An asparagine on an acid-rich helix stands out in this site on a CopG family transcriptional regulator from Desulfovibrionaceae, because both CDR2 and CDR3 of the starting binder, a 126-residue nanobody, reach it. All structures here are computed, so every effect on binding is a prediction rather than a measurement.

Target sequence: MSKTRITFYMSMDTIEKAKNAAYWTPGMTLSSLAESALAQHIDDLENRRSEPFPRREGELAKGRPAK

Starting nanobody: DVQLVESGGGLVQAGGSLRVSCAASGRIFIISAIGWFRQAPGKEREFVAAISWLGGYTYYADSVKGRFTISRDSAKNTVYLQMNSLKPEDTAVYYCAAKVAGRGSLVRRIENYSYWGQGTQVTVSS

This is the structural model for those sequences.
Amino acid sequence: MSKTRITFYMSMDTIEKAKNAAYWTPGMTLSSLAESALAQHIDDLENRRSEPFPRREGELAKGRPAK
Amino acid sequence: DVQLVESGGGLVQAGGSLRVSCAASGRIFIISAIGWFRQAPGKEREFVAAISWLGGYTYYADSVKGRFTISRDSAKNTVYLQMNSLKPEDTAVYYCAAKVAGRGSLVRRIENYSYWGQGTQVTVSS
């Protein structure tokens, strides 16, 4: 139930559109928008495969930092 | 924070058609799917059909495949269930339900749905 911080590199266009949507939508924050969008997409992925993804057996590969 | 209102139920003869509607309001952006469930007298509530909110993917119980079609009108935040070739065994109270993203993922599982409408009666006479 606790929340924690995570960092994503995103296009500036996407960031600006997200800020605009949160600004004009009552009850929406940038954080809640991002969380709900990611969660909805994961739900679709799991439903398409007919089962949840199993727990990871190792860590994710580190991504390249943005230049 | 999500309200669901069903409408369109009624009495229809076997072989007939009926369309039920589910209007959603409130914090719509948290919905990941809308599902239809039904409960006949003396039976448990069972999955009928679902549509995912983001991707628009549809899912059907085997007993209704080919006869029922779920669809969404995003302009009205309304989900429809078109029921064709109705049979007496389709007689039930039909409930729409909303699944919130980030809970259990599978749309067929009744326990994954957080918000429920009051239900609409569909009666199919022989």
């Amino acid at each position: 139930m606790s929340k924690t911080r995570i960092t994503f590199y995103m296009s500036m266009d996407t960031i600006e559109k997200a800020k605009n949507a949160a600004y004009w939508t009552p009850g929406m924050t940038l954080s809640s928008l991002a969380e709900s969008a990611l969660a909805q997409h994961i739900d679709d992925l799991e439903n398409r495969r007919s089962e949840p993804f199993p727990r990871r057996e190792g860590e994710l590969a580190k991504g390249r930092p943005a230049k | 924070d999500v309200q669901l209102v069903e409408s369109g139920g009624g009495l229809v003869q076997a072989g007939g058609s009926l369309r039920v509607s589910c209007a959603a309001s409130g914090r719509i952006f948290i919905i990941s799917a809308i599902g239809w469930f039904r409960q006949a007298p003396g039976k448990e509530r069972e999955f009928v059909a679902a549509i995912s909110w983001l991707g628009g993917y549809t899912y059907y119980a085997d007993s209704v495949k080919g006869r029922f079609t779920i669809s969404r009108d995003s302009a009205k935040n309304t989900v429809y269930l078109q029921m064709n070739s109705l049979k007496p065994e389709d007689t039930a109270v039909y409930y729409c339900a909303a699944k919130v993203a980030g809970r259990g993922s599978l749309v067929r599982r009744i326990e994954n749905y957080s918000y429920w409408g009051q239900g609409t009666q569909v009666t199919v006479s022989s």

Numbering runs sequentially along each chain, without an antibody scheme. The asparagine is target Asn47, and its helix also presents Gln40, Asp43, Asp44, Glu46 and Arg48. Target loops around Met28 and Glu51 flank the site. Each candidate is built on the baseline, the best design so far, and compared with it.

The sequence containing p.Phe29Asn and p.Ser105Asp is predicted to bind the target more loosely. In the baseline, CDR1 Phe29 rests against target Met28, while CDR3 Ser105 lies against target Asp43 and hydrogen-bonds to Glu46. The candidate has no reliable bound model. An aspartate between those acids would plausibly be repelled, though the two mutations cannot be judged separately.

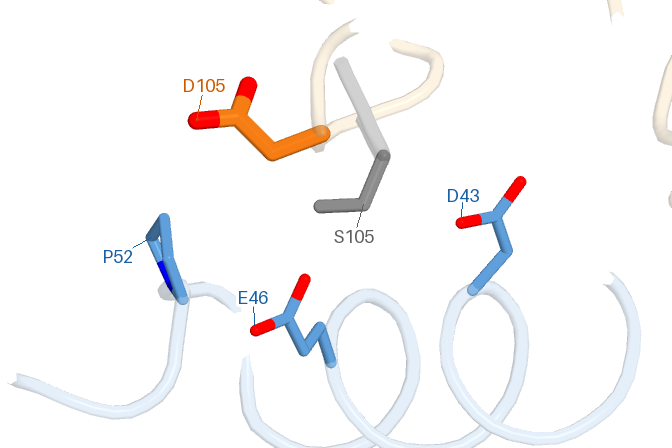
Position 105 in p.Ser105Asp, with the old side chain gray, the new one orange, and target Asp43, Glu46 and Pro52 blue. The close-ups each come from a single predicted structure, whose polar contacts are dashed; the description keeps to bonds found in a majority of the models.

As for p.Ser52Tyr with p.Ser105Met, the binder ends up binding far worse in the prediction. CDR2 Ser52 normally hydrogen-bonds to target Asp44, as Ser105 does to target Glu46. Replacing both small hydroxyl side chains with bulky ones may crowd the helix, but the new arrangement is too uncertain to confirm this.

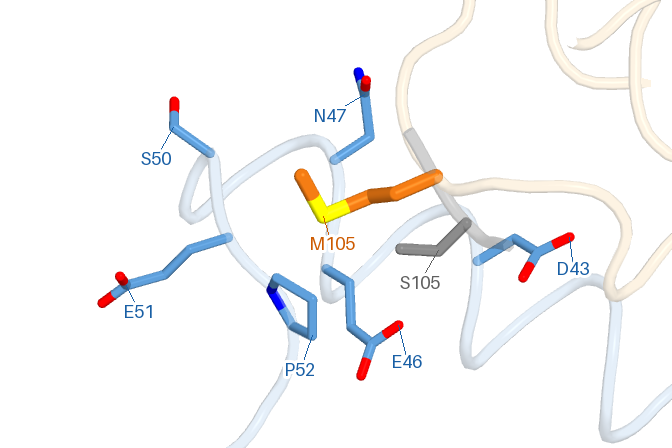
The p.Ser105Met mutation beside target Asp43, Glu46, Asn47 and Ser50 through Pro52.

Modelling p.Phe29Ser against the target places it about level with the baseline, which stays. Phe29 has ring contact with target Met28 and a backbone hydrogen bond to target Gln40, whereas serine only grazes target Ser36 and Gln40. This edge of the interface appears to contribute little in the starting design.

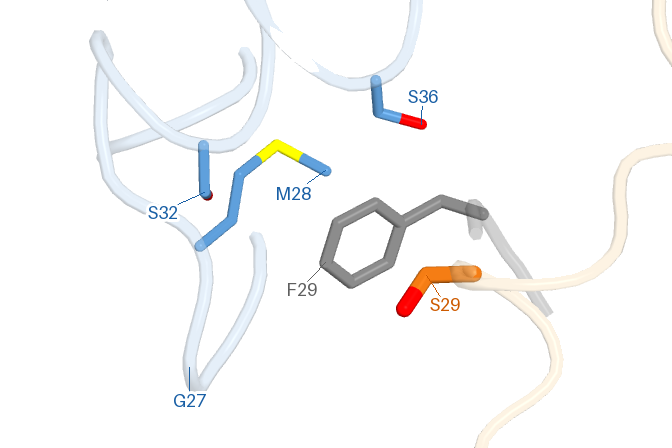
The p.Phe29Ser mutation with target Gly27, Met28, Ser32 and Ser36.

If p.Ser105Gly goes ahead, the baseline is expected to remain the better binder. Glycine removes the hydroxyl that bonds to target Glu46 and the side chain that sits against target Asp43, and it may also loosen CDR3. No dependable placement emerges, but this lone mutation suggests that the serine itself is useful.

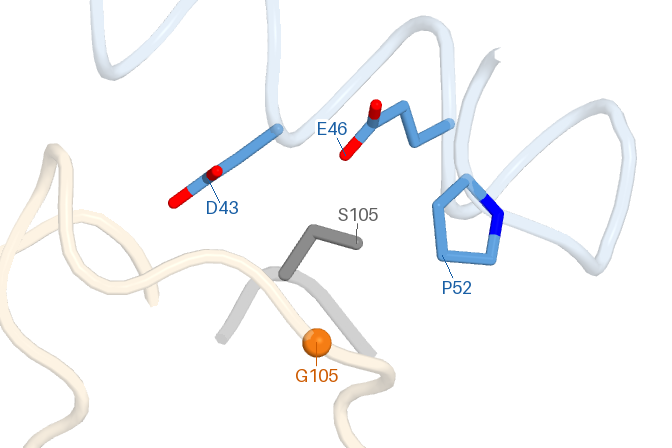
The p.Ser105Gly mutation near target Asp43, Glu46 and Pro52.

The p.Val107Thr variant is predicted to lose affinity for the target. CDR3 Val107 leans on target Asn47 and hydrogen-bonds to it through the backbone. Threonine has nearly the same shape but swaps a methyl for a hydroxyl, so lost nonpolar contact is a possible cause. Its own contacts cannot be assigned with confidence.

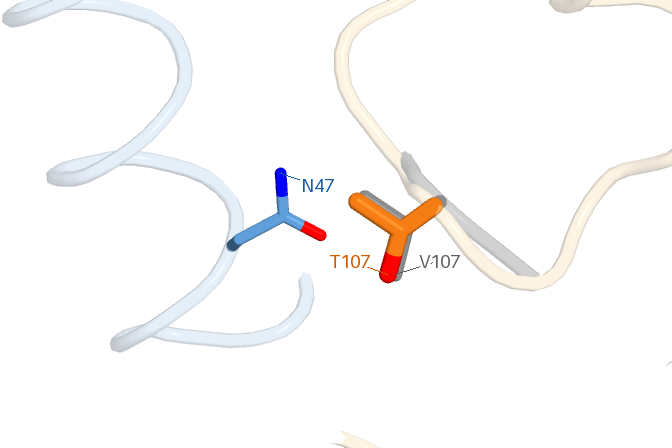
The p.Val107Thr mutation next to target Asn47.

As far as predicted binding goes, p.Tyr57Lys with p.Val107His is detrimental. CDR2 Tyr57 lies across target Asp44 and Arg48 and hydrogen-bonds to the arginine. Lysine would bring a positive charge toward that arginine, while histidine would put a polar ring where valine meets target Asn47. Either could hurt, and there is no trustworthy complex to inspect.

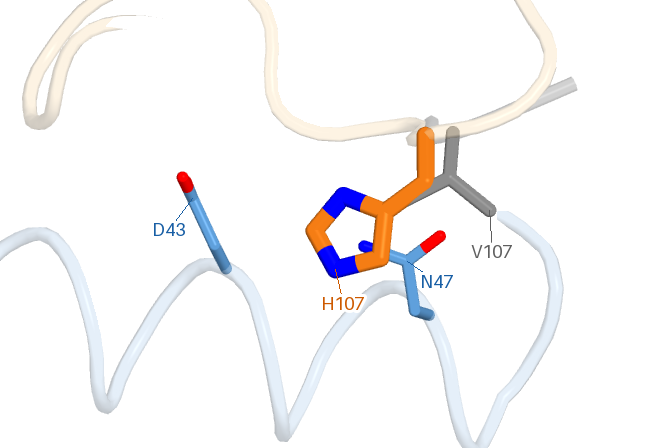
The p.Val107His mutation with target Asp43 and Asn47.

The sequence containing p.Ser32Pro and p.Tyr57Asp is computed to bind more loosely. Binder Ser32, in CDR1, contacts target Gln40 and hydrogen-bonds to target Asp43; proline lacks its hydroxyl and restricts the backbone. Aspartate at 57 gives up the ring that covers target Asp44 and Arg48. The binding geometry is unresolved, and neither mutation can be singled out.

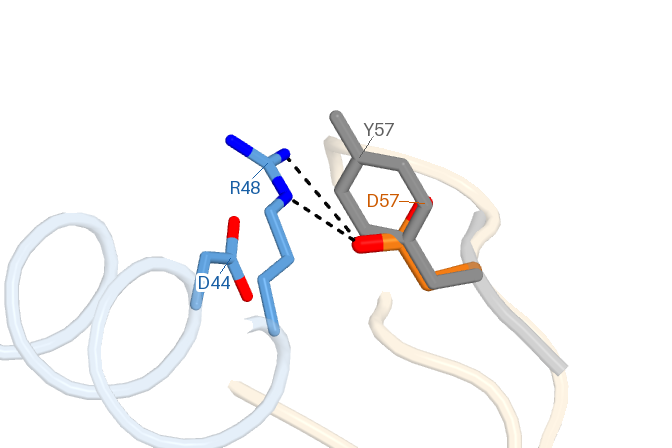
The p.Tyr57Asp mutation beside target Asp44 and Arg48.

With p.Phe29Gly, the modelled binder ends up binding about as well as before. Glycine keeps no lasting contact with the target, and the hydrogen bonds from binder Ser32 to target Asp43 and from binder Tyr57 to target Arg48 disappear. A new backbone bond from binder Leu54 to target Gln40 may compensate. The mutation is not kept.

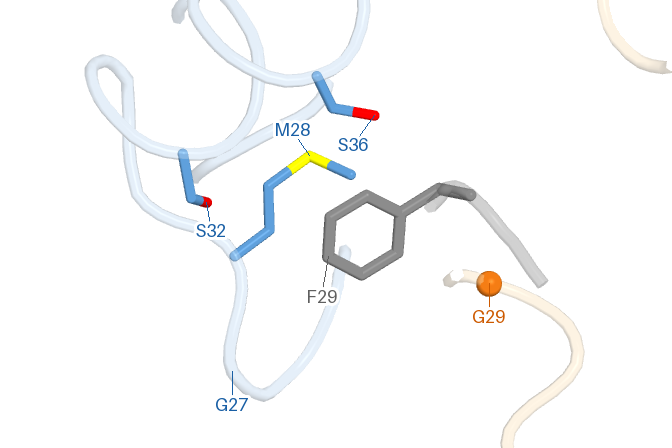
The p.Phe29Gly mutation with target Gly27, Met28, Ser32 and Ser36.

The calculation places p.Phe29Gln roughly level with the baseline. Glutamine merely brushes target Ser36, in place of phenylalanine's contacts with target Met28 and Gln40. Like serine and glycine, it suggests that this design can do without the ring. The starting sequence is still the baseline.

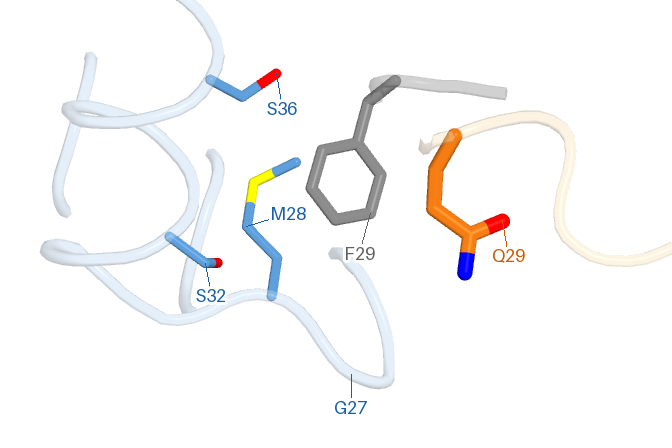
The p.Phe29Gln mutation with target Gly27, Met28, Ser32 and Ser36.

If p.Tyr59Trp and p.Leu106Met go ahead, the baseline is predicted to be outperformed. In CDR2, tryptophan sits against target Asn47 as tyrosine does. In CDR3, Leu106 touches target Asn47 and Glu51, and methionine extends that reach to Glu46, Ser50 and Pro52. Its longer, flexible chain seems suited to the corner where the helix becomes a loop, although the gain belongs to the pair. Binder Ser52 loses its hydrogen bond to target Asp44. Both mutations enter the baseline.

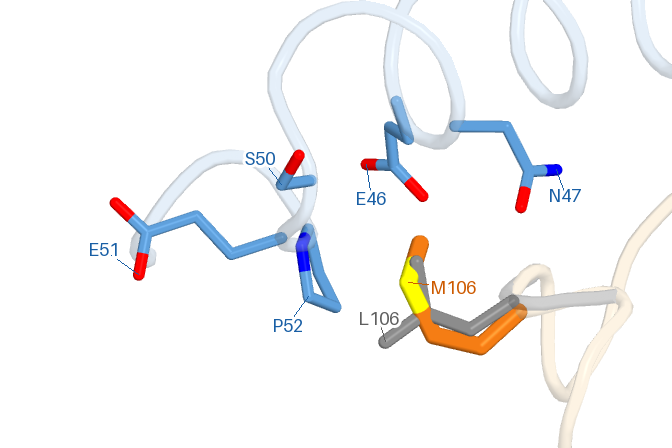
The p.Leu106Met mutation among target Glu46, Asn47, Ser50, Glu51 and Pro52.

The variant with p.Arg27Tyr and p.Val107Ser is expected to lose affinity. CDR1 position 27 only skims target Gly27 with either side chain. Serine at 107 keeps the backbone bond to target Asn47 and adds a side-chain bond, but gives up valine's packing. Binder Gly55 also loses its backbone bond to target Asp44, and Met106 leaves target Pro52. Together with the threonine result, this suggests that a small polar residue is a poor trade for packing at 107.

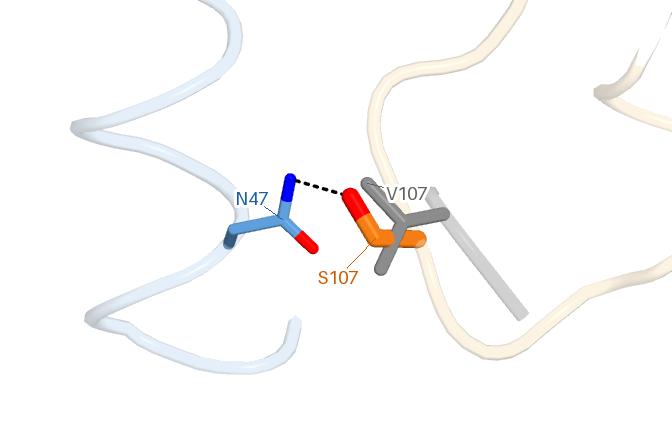
The p.Val107Ser mutation next to target Asn47.

For computed binding to the target, p.Val107Tyr is beneficial. Tyrosine preserves the packing and backbone bond at target Asn47, extends onto Asp43, and hydrogen-bonds to both the side chain and the backbone of Asp44. Binder Ser52 regains its bond to target Asp44, while Ser105 eases away from target Asp43 and Glu46. The ring probably supplies broad contact while carrying a hydroxyl farther than serine or threonine can. This single mutation joins the baseline.

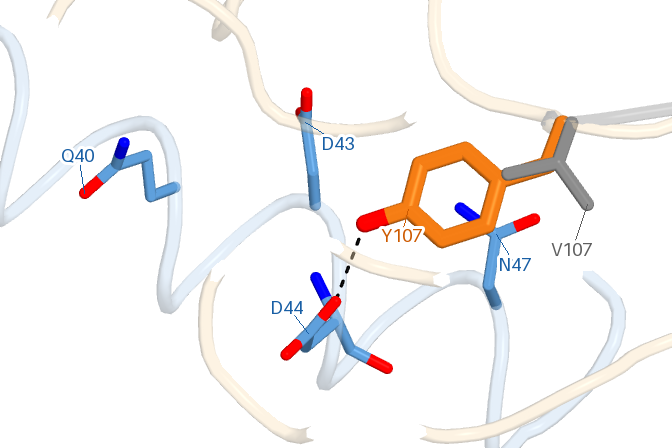
The p.Val107Tyr mutation with target Gln40, Asp43, Asp44 and Asn47.

The sequence containing p.Gly55Asn is predicted to bind with essentially unchanged tightness. CDR2 Gly55 bonds to target Asp44 through its backbone, and asparagine does so through its side chain, apparently an even exchange. Binder Ser105 settles back against target Asp43 and Glu46, and Met106 loses touch with target Ser50. The baseline keeps glycine.

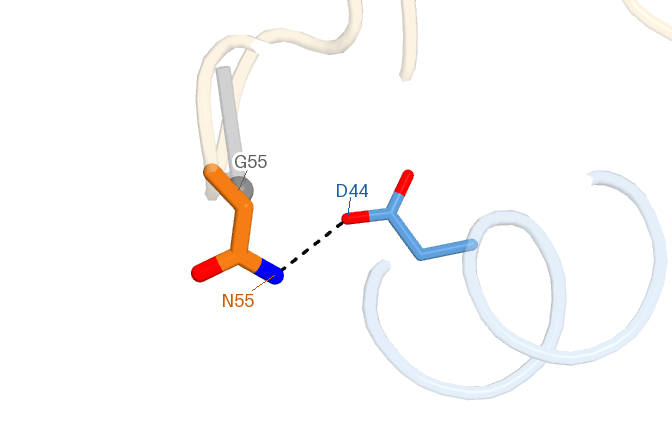
The p.Gly55Asn mutation beside target Asp44.

As for p.Phe29Ser on the current baseline, the binder ends up binding worse in the model. Phe29 now spreads over target Gly27, Met28 and Ser32, with its backbone bond to Gln40; serine offers only a backbone bond to target Ser36. Binder Ser105 and Met106 shift as in the preceding candidate. The ring's wider footprint may explain why a previously neutral mutation now has a cost, so tolerance in one design need not carry over to the next. Phe29 stays.

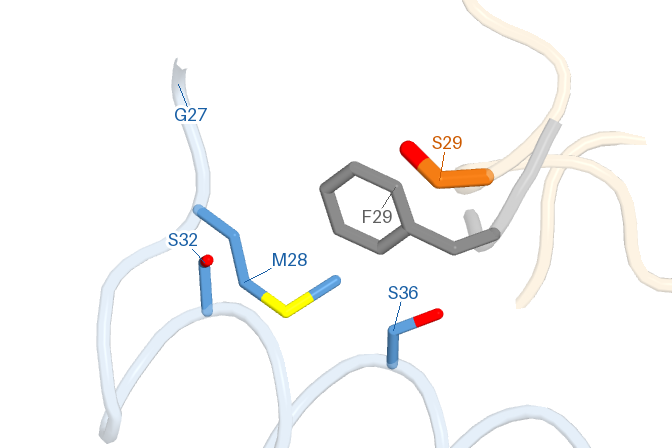
The p.Phe29Ser mutation alongside target Gly27, Met28, Ser32 and Ser36.

Modelling p.Ile28Thr with p.Trp59Tyr places the candidate about even with the baseline. Neither residue at CDR1 position 28 holds a contact with the target, and either ring at 59 rests on target Asn47. Binder Tyr57 trades its hydrogen bond to target Arg48 for contact with Asp44, and the shifts at Ser105 and Met106 recur. Tryptophan thus looks dispensable here, hinting that Met106 matters more in the earlier pair. The baseline retains Ile28 and Trp59.

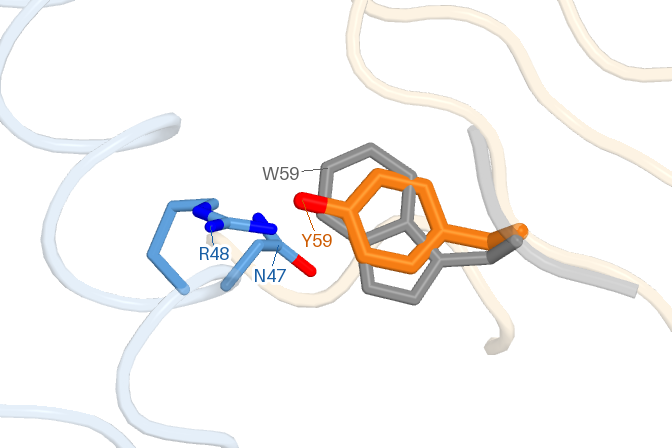
The p.Trp59Tyr mutation with target Asn47 and Arg48.

If p.Leu54Val and p.Tyr57Asp are introduced, the baseline is expected to be surpassed as a binder. CDR2 Leu54 lies against target Gln40 and His41, whereas the shorter valine scarcely reaches Gln40. Aspartate replaces tyrosine's packing and hydrogen bond at target Arg48 with a salt bridge, and binder Gly55 loses its backbone bond to target Asp44. Charge pairing plausibly outweighs these losses, though neither mutation is tested alone. The earlier setback involving p.Tyr57Asp may reflect the accompanying proline or the different baseline. Both mutations are carried forward.

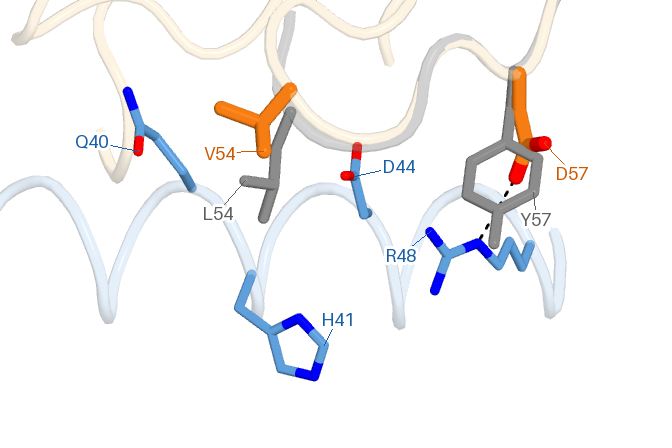
The p.Leu54Val and p.Tyr57Asp mutations with target Gln40, His41, Asp44 and Arg48.

The variant with p.Phe29His and p.Gly55Arg is predicted to lose affinity. Histidine keeps the contact with target Met28 and the backbone bond to Gln40 but no longer covers Gly27. Where glycine hardly meets target Asp44 and Arg48, arginine presses against both, putting like charges close together. Binder Asp57 loses its salt bridge and Ser52 its bond to target Asp44, although Val54 gains contact with target Gln40. Repulsion from target Arg48 is a likely contributor, but histidine may share the cost. Neither mutation is kept.

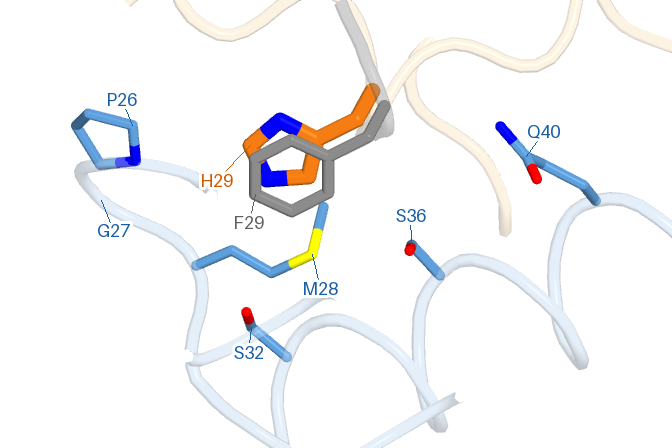
The p.Phe29His mutation with target Pro26, Gly27, Met28, Ser32, Ser36 and Gln40.

The best design overall carries p.Leu54Val, p.Tyr57Asp, p.Tyr59Trp, p.Leu106Met and p.Val107Tyr. It is predicted to bind far better than the starting nanobody, with moderate confidence in the modelled interface.

Final nanobody: DVQLVESGGGLVQAGGSLRVSCAASGRIFIISAIGWFRQAPGKEREFVAAISWVGGDTWYADSVKGRFTISRDSAKNTVYLQMNSLKPEDTAVYYCAAKVAGRGSMYRRIENYSYWGQGTQVTVSS

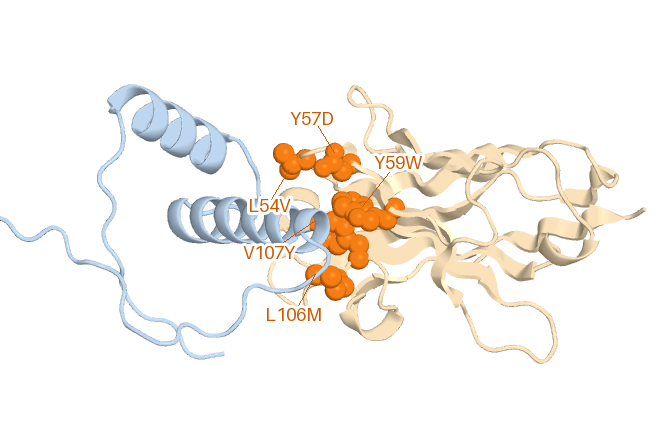
The whole final complex, with the target pale blue, the binder pale orange, and side chains that differ from the start as orange spheres.

The predictions favor a binder that packs around target Asn47 and offers hydrogen-bond donors to the neighboring acids. The clearest preference is tyrosine at binder position 107, which spans target Asp43, Asp44 and Asn47. Beside it, the favored design has a small serine at 105 for target Glu46, a flexible methionine at 106 for the loop beyond the helix, and an aromatic ring at 59, where tyrosine and tryptophan appear comparable. Binder Ser32 and the unvaried Lys99 engage target Asp43, and binder Ser52 engages Asp44. Aspartate at 57, supported only in combination with valine at 54, complements target Arg48, and phenylalanine at 29 covers the target's Met28 loop, which matters in the improved interface.

The predictions argue against glycine at 105, small polar residues at 107, and serine at 29 once the other contacts have developed. With less certainty, because the evidence comes from paired mutations, they also disfavor bulk at 52 and 105, an acid at 105, proline at 32, and positive charge at 55 or 57 near target Arg48.